The target is an HTH LuxR-type domain-containing protein from Bacteroides, possibly represented here by a single domain. Its binding site is a largely helical surface, with a hydrophobic patch bordered by acidic and basic side chains.

Target sequence: MLSEDLEEKNIRLEERISEFIELLENRDALNQDLVNRNRELKAKLNSHLTIKNEFEEDESFLIIGLELLLLLKKHRYNQFKNETHWLLLYAAINMLYGDISGIVKLVGLTSQEMKVCYLTYIGLNNSEQAEILNLEANTIKKYKNRIRNKLKIEEHIQLSVYLSLLSEPNNK

The starting design is a 79-residue minibinder: SDIEEFIEEIVNAILEAARNADSERQARRQGRSILAKFMRRLRREGVFDDDTIIELMLALFYVLKEEIREMRRERERRN

The predicted pose of the binder on its target:
Amino acid sequence: MLSEDLEEKNIRLEERISEFIELLENRDALNQDLVNRNRELKAKLNSHLTIKNEFEEDESFLIIGLELLLLLKKHRYNQFKNETHWLLLYAAINMLYGDISGIVKLVGLTSQEMKVCYLTYIGLNNSEQAEILNLEANTIKKYKNRIRNKLKIEEHIQLSVYLSLLSEPNNK
Amino acid sequence: SDIEEFIEEIVNAILEAARNADSERQARRQGRSILAKFMRRLRREGVFDDDTIIELMLALFYVLKEEIREMRRERERRN
């Protein structure tokens, strides 16, 4: 009963959310000024690198981060050369998946280790990460080992599993 | 109907937080917090893939952005 009722509810929820998304996208698609302004904000961001306070005050930066995250999930990897884009992406990942920044900042990850950490956290495999970062898959394995050592992760726990456990409210 | 009610609950919570906020900054902060909580809840249920959840979150951010713009217009009319 519970399993069957939950499955029916989930199917109906998926249908309603898809209809709602389509409705909102049609509104936005009809408003070219809104689309052009978001592109202009994105371009201004690329020209400025000190934006930490602006990230927290302008939802347009979070929208850009979510758009970058959507590109990742759709396997569109050519957009990730700018370090500012990575900061926006981290903010969007922390917002959607749960904020791991408090722990990962404490252990002194390098810039590349941070990228591998967050890409692992959202479920990308070594081959996908290697393509995004323009590295070899063996290099991704080396970064994961360094991250595991810095986080002091037990040998039997995968990095992806550890990061998922960090984000859960009842992780005890 | 339960699904429609859930979606309307999210939208209404965002709109109410924006209307009750003391400032545009507070409205943005509260709206972002509400969105994050609802989207994480949806992810935990496992019904939708991440692509769909990200697209919904983007759509709801545009709703929040529009409400903040309306707040500003209403304040300008009063002054």

Helices 2 and 3 of the binder cover the patch, which includes target Leu62, Ile63, Leu66, Leu69, Leu70, Met95 and Leu96. All mutations are in the binder. Every structure and outcome here reflects a computational prediction, not a laboratory measurement.

## Trial 1: position 54

p.Ile54Met replaces a helix 3 residue that packs against target Leu69, Leu70 and Leu96. The variant's interaction is predicted to lose a great deal of strength against the starting design, which is kept.

No reliable binding pose emerges. Methionine is also hydrophobic, but its longer, unbranched chain may fit this leucine cluster poorly.

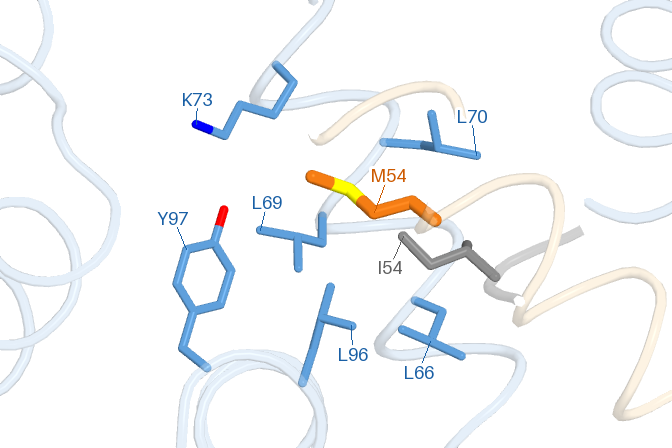
p.Ile54Met near target Leu69, Leu70 and Leu96, with the old side chain gray, the new one orange and target residues blue. Each close-up shows one of several predicted models, with close polar atoms joined by dashes; the description keeps to bonds found in a majority of the models.

## Trial 2: position 58

p.Leu58Ile alters a helix 3 residue lying against target Ile63, Leu66 and Glu67. It is predicted to improve binding, and the variant becomes the best design so far.

Ile58 keeps Leu66 and Glu67 but leaves Ile63, and binder Ile7 loses target Ile17. Branching nearer the backbone may suit the space, though the contacts do not explain the gain.

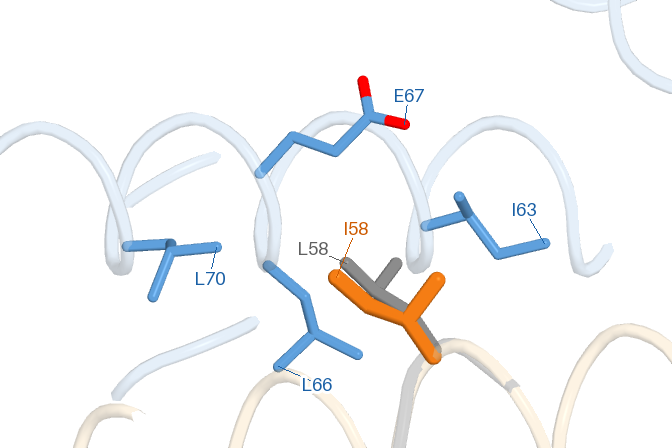
p.Leu58Ile with target Ile63, Leu66, Glu67 and Leu70.

## Trial 3: position 32

p.Arg32His changes a helix 2 arginine that hydrogen-bonds to the backbone of target Glu56 and rests on Leu62 and Met95. The modelled interaction is essentially undisturbed, and the mutation is not adopted.

In a shifted pose, His32 retains that packing and hydrogen-bonds to target Glu59. One polar contact apparently substitutes for another.

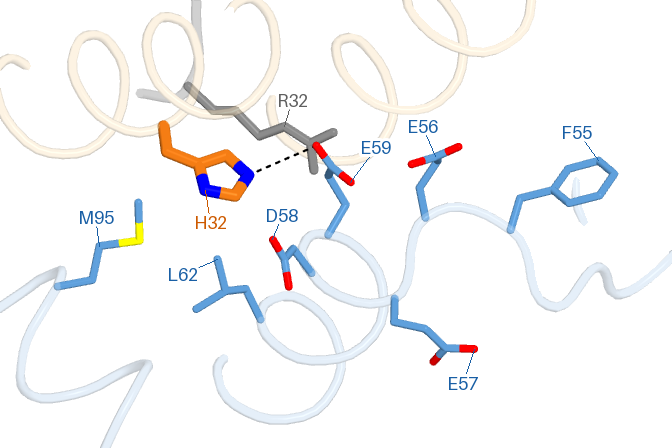
p.Arg32His with target Glu56, Glu59, Leu62 and Met95.

## Trial 4: positions 50, 60 and 69

In p.Asp50Val/p.Leu60Glu/p.Arg69Phe, the original Asp50 forms a salt bridge with target Lys73 and a hydrogen bond with Tyr97. Binder Leu60 grazes target Leu24, and binder Arg69 pairs with target Asp33 while sitting near the like-charged Arg37. Under these mutations, predicted binding is much worse than for the best design so far, so they are dropped.

The pose moves, Val50 only brushes the target, and neither Glu60 nor Phe69 holds a contact. Losing both salt bridges is a plausible cause, but the three effects cannot be separated.

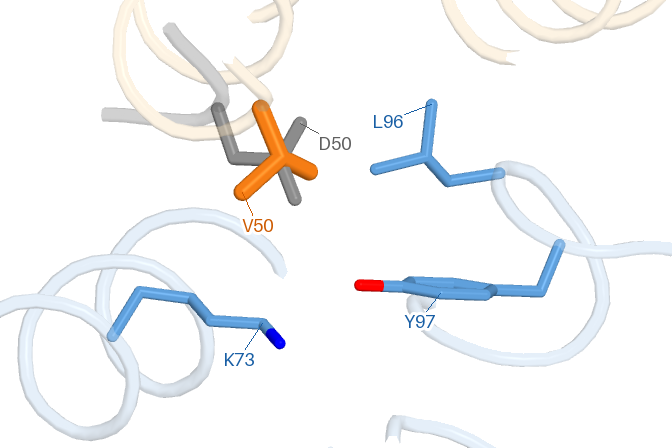
p.Asp50Val with target Lys73, Leu96 and Tyr97.

## Trial 5: positions 28, 48 and 61

p.Arg28Lys/p.Phe48Asn/p.Phe61Tyr replaces an arginine paired with target Glu59 and two phenylalanines. Loop residue Phe48 lies on target Leu13, Glu14 and Ile17, and Phe61 on target Glu59, Leu62, Ile63, Leu66 and Met95. With this set included, the binder is expected to fall far short of the best design so far, which stands.

The complex cannot be modelled with confidence. Putting polar groups into two mostly hydrophobic contacts may be costly, although no single mutation can be blamed.

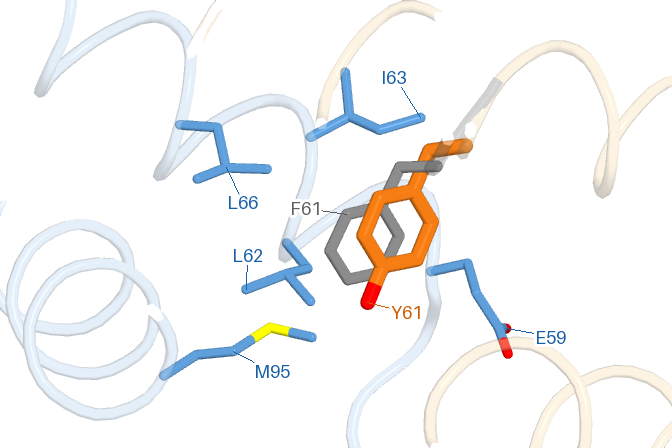
p.Phe61Tyr with target Glu59, Leu62, Ile63, Leu66 and Met95.

## Trial 6: position 70

p.Glu70Lys reverses the charge of a helix 3 residue with no stable target contact. It leaves predicted binding about as it is, and is not kept.

The pose shifts, but Lys70 finds no partner either, which probably explains why the charge matters little here.

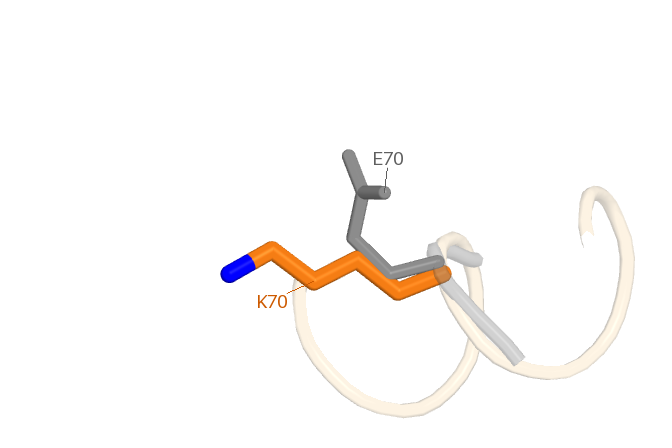
p.Glu70Lys, with the old binder overlaid on the new pose and no target residue near enough to draw.

## Trial 7: positions 28, 40 and 63

p.Arg28Asn/p.Arg40Gln/p.Val63Ile changes two helix 2 arginines and a valine that skims target Leu24. Arg28 pairs with target Glu59, while Arg40 hydrogen-bonds to the backbone of target Asn94 and Met95. The computed interaction is far weaker than that of the best design so far, and the set is discarded.

The binder repositions, with Asn28 hardly reaching Glu59, Gln40 keeping the hydrogen bond to Met95 only, and the new isoleucine making no lasting contact. The shorter, neutral amides probably cannot match arginine's reach and charge, though neither is tested alone.

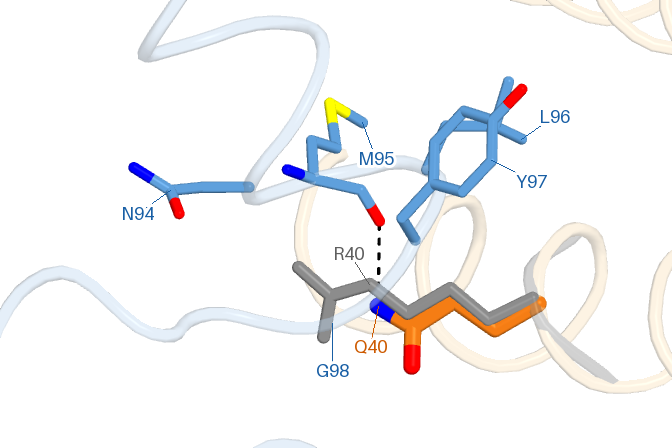
p.Arg40Gln with target Asn94, Met95 and Leu96, the old binder overlaid on the new pose.

## Trial 8: position 50

p.Asp50Glu lengthens the acid that engages target Lys73 and Tyr97. It probably makes little difference to predicted binding, and Asp50 stays.

Glu50 preserves both the salt bridge and the hydrogen bond. The carboxylate seems to matter more than the length of the chain carrying it.

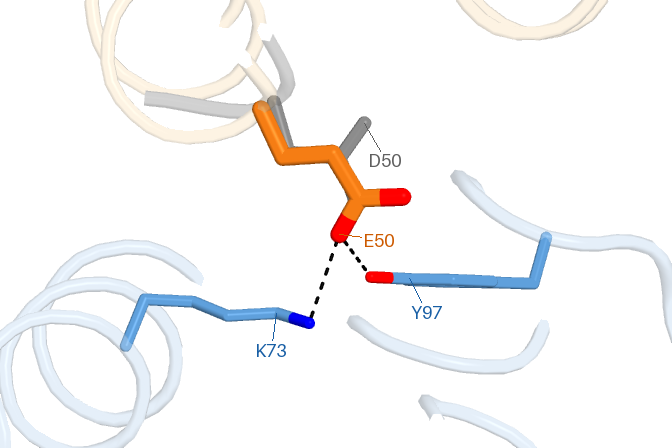
p.Asp50Glu with target Lys73 and Tyr97.

## Trial 9: positions 11, 44 and 54

p.Val11Ala/p.Arg44Asp/p.Ile54Leu alters two residues without consistent target contacts, plus the isoleucine now packed against target Leu66, Leu69, Leu70 and Leu96. The predicted interaction is severely undermined, so none is carried forward.

The pose changes: Ala11 meets target Phe20, Asp44 remains unengaged, and Leu54 loses Leu66. A need for isoleucine's shape would agree with trial 1, but the other mutations could also disturb the binder's own structure.

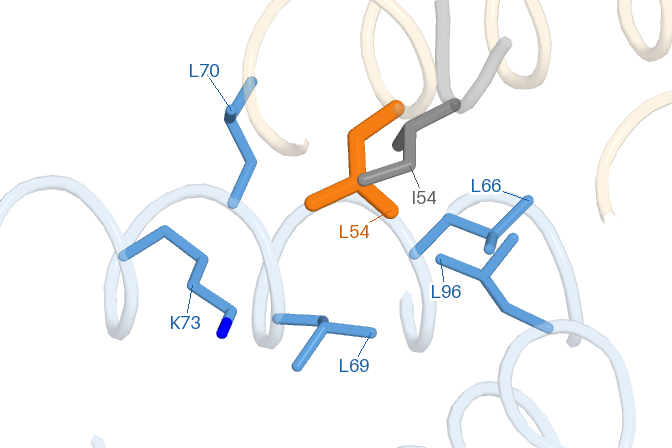
p.Ile54Leu with target Leu66, Leu69, Leu70 and Leu96.

## Trial 10: position 58

p.Ile58Tyr puts an aromatic ring where isoleucine contacts target Leu66 and Glu67. Under this mutation, modelled binding is far worse, and Ile58 is retained.

No dependable pose is found. Tyrosine is probably too bulky for a space that accepts leucine and isoleucine.

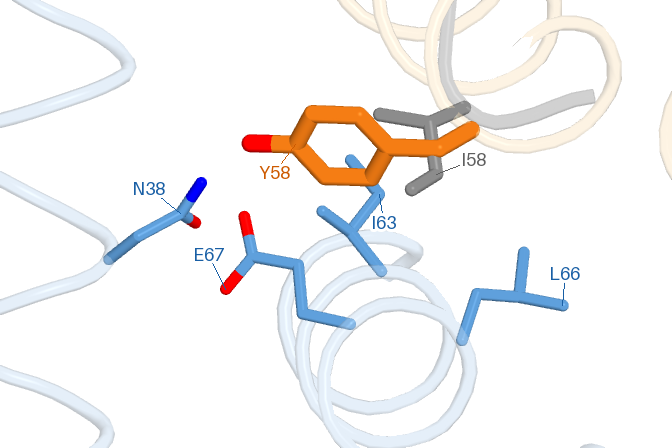
p.Ile58Tyr with target Ile63, Leu66 and Glu67, the variant overlaid on the earlier design's pose.

## Trial 11: positions 32, 43 and 65

p.Arg32Gln/p.Arg43Lys/p.Lys65His replaces three basic residues. Arg32 contacts target Glu56, Leu62 and Met95, and Arg43 lies on target Leu96 and Tyr97. Lys65 touches target Leu34 and hydrogen-bonds to Ser60, close to the like-charged Arg37. This binder is expected to underperform the best design so far by a wide margin, and is set aside.

In the altered pose, Gln32 keeps only Leu62, Lys43 keeps only Tyr97, and His65 moves to target Glu59. The cost may be cumulative, with hydrogen bonds and packing on Met95 and Leu96 lost together.

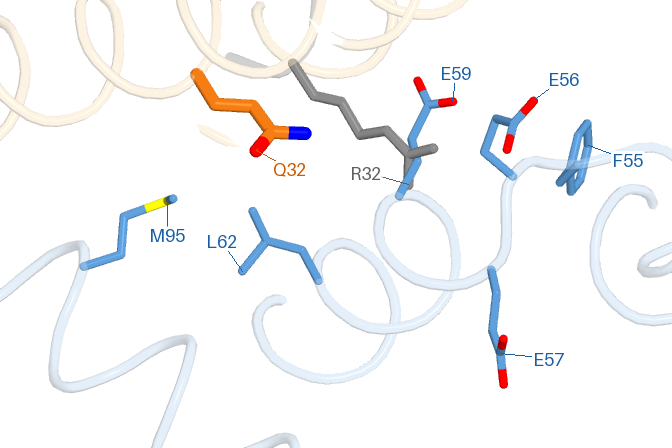
p.Arg32Gln with target Glu56, Leu62 and Met95.

## Trial 12: positions 12, 19 and 61

p.Asn12Arg/p.Arg19Tyr/p.Phe61Ala changes two helix 1 residues that have no regular target contact, and the phenylalanine spanning target Glu59, Leu62, Ile63, Leu66 and Met95. The combination greatly strengthens predicted binding and becomes the best design so far.

The two new helix 1 residues stay unengaged, while Ala61 touches only Leu62 and Ile63. The binder resettles, with Arg32 forming a salt bridge to target Glu59 and Ile54 reaching target Lys73. Removing the ring may permit a better fit, but the helix 1 mutations could contribute indirectly.

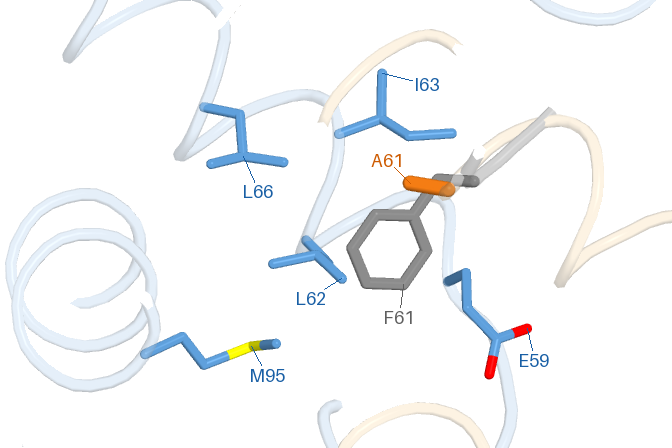
p.Phe61Ala with target Glu59, Leu62, Ile63, Leu66 and Met95.

## Trial 13: position 32

p.Arg32Val replaces the arginine that now pairs with target Glu59 and packs against Leu62. The variant is predicted to lose much strength against the best design so far, so Arg32 remains.

Val32 touches target Glu59, Leu62 and Met95 in a displaced pose, and binder Arg25 and Arg29 gain salt bridges, evidently without compensating. Histidine, tolerated in an earlier design, could hydrogen-bond to Glu59, whereas valine cannot. This suggests that the position needs a polar interaction.

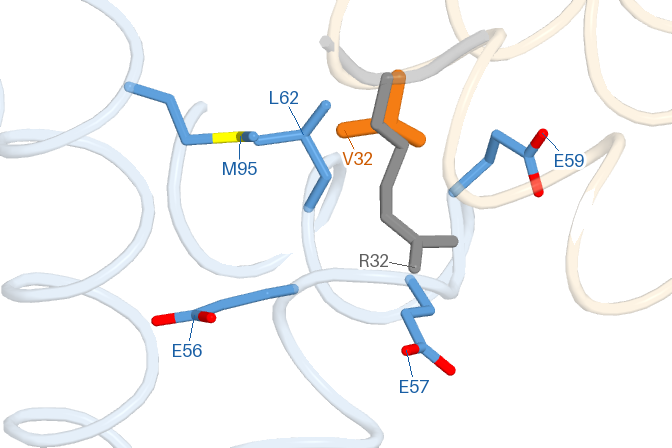
p.Arg32Val with target Glu59, Leu62 and Met95, the old binder overlaid on the new pose.

## Trial 14: position 62

p.Tyr62Lys changes a helix 3 tyrosine resting on target Ile63. It is predicted to impair binding and is not adopted.

Lys62 keeps that contact and pairs with target Glu67, but also approaches target Arg37. The pose shifts, and binder Met57 loses target Met95. Charge repulsion and lost packing may outweigh the new salt bridge.

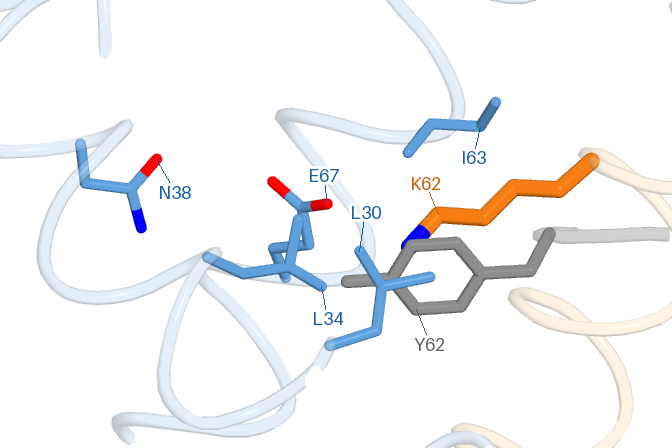
p.Tyr62Lys with target Leu34, Ile63 and Glu67.

## Trial 15: positions 47, 50 and 58

p.Val47Met/p.Asp50Trp/p.Ile58Asp affects a loop valine without a steady partner, the acid bound to target Lys73 and Tyr97, and the isoleucine on target Leu66 and Glu67. The computed interaction is badly undermined, and the best design so far is unchanged.

No convincing pose results. Tryptophan cannot form the salt bridge, and Asp58 would put a negative charge beside a leucine and a glutamate; either could be responsible.

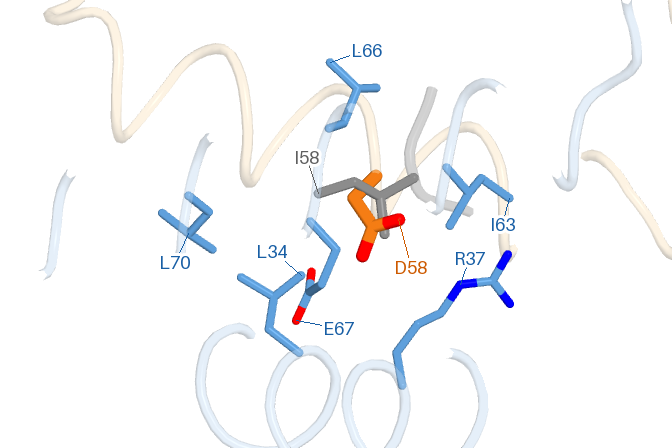
p.Ile58Asp with target Leu66, Glu67 and Leu70.

## Trial 16: position 54

p.Ile54Ser shrinks the residue contacting target Leu69, Leu70, Lys73 and Leu96. Predicted binding is much worse, so Ile54 is kept.

The binder has no well-defined pose. Small, polar serine presumably leaves the leucine cluster unfilled. Taken with the methionine result, this implies that both hydrophobicity and shape count.

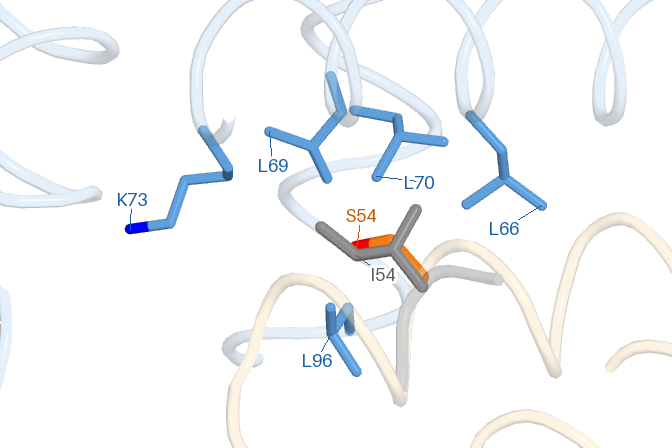
p.Ile54Ser with target Leu69, Leu70, Lys73 and Leu96, the variant overlaid on the earlier design's pose.

## Trial 17: position 59

p.Ala59Asp adds a charge where alanine lightly touches target Phe20. With it, the binder is expected to underperform the best design so far, and it is left out.

Asp59 forms a salt bridge with target Arg27, but the pose moves and binder Ile54 loses target Lys73. Shedding water from a carboxylate near hydrophobic residues may cost more than the pairing returns.

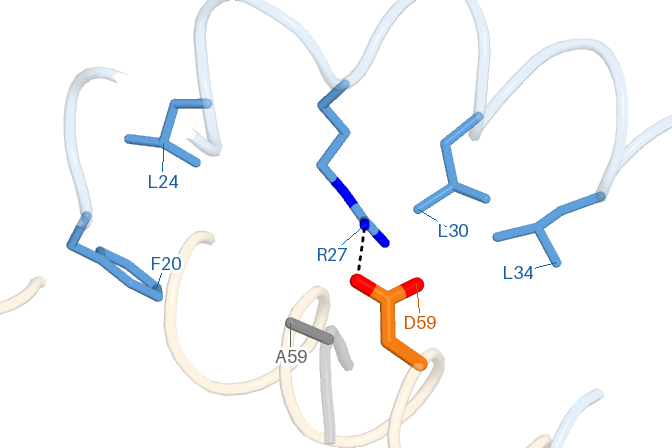
p.Ala59Asp with target Phe20, Leu24 and Arg27.

## Trial 18: position 51

p.Asp51Glu extends a helix 3 acid that only just reaches target Leu70, Lys73 and Lys74. It strengthens predicted binding and is carried forward.

Glu51 packs against Leu70 and Lys74, while binder Ile58 gains target Leu34 and binder Val63 gains target Phe20. The extra methylene probably provides the reach for packing while keeping a negative charge near the lysines.

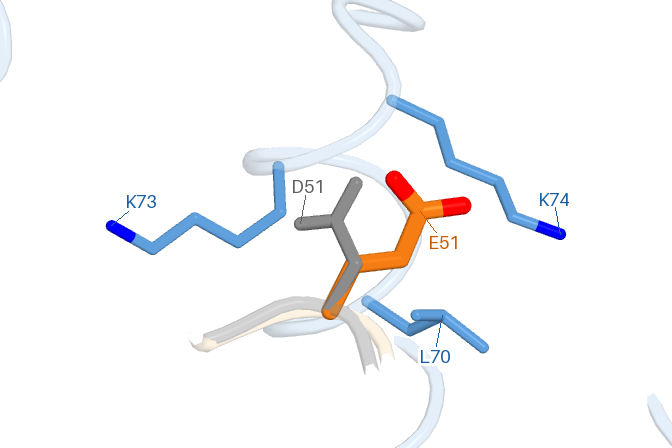
p.Asp51Glu with target Leu70, Lys73 and Lys74, the old binder overlaid on the new pose.

## What the target wants

The best design overall carries p.Asn12Arg/p.Arg19Tyr/p.Asp51Glu/p.Leu58Ile/p.Phe61Ala. It has a confidently modelled interface and is predicted to bind far better than the starting design.

Final sequence: SDIEEFIEEIVRAILEAAYNADSERQARRQGRSILAKFMRRLRREGVFDDETIIELMIALAYVLKEEIREMRRERERRN

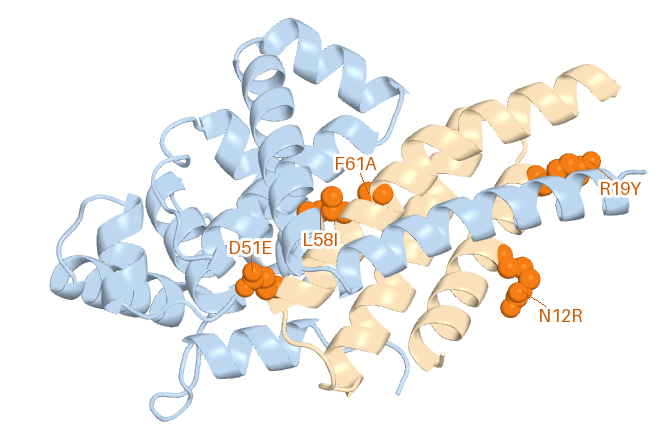
The final complex, with the target pale blue, the binder pale orange and side chains that differ from the start as orange spheres.

The predictions favor a closely fitted aliphatic core on helix 3, with isoleucine at binder positions 54 and 58 against the target's leucines. Met57 packs alongside them but is not varied. Alanine is favored at 61, though only as part of a triple mutation.

At the rim, they favor Asp or Glu at binder position 50 for target Lys73 and Tyr97, and Glu at 51 against target Leu70 and Lys74. Position 32 suits a side chain that can pair with or hydrogen-bond to target Glu59. Binder Arg28, Arg40 and Arg43 appear worth keeping, on evidence from combined mutations only.

The predictions disfavor methionine or serine at binder position 54, tyrosine at 58 and valine at 32. They also disfavor aspartate at 59 and lysine at 62, where a new salt bridge comes with a shifted pose and lost packing elsewhere.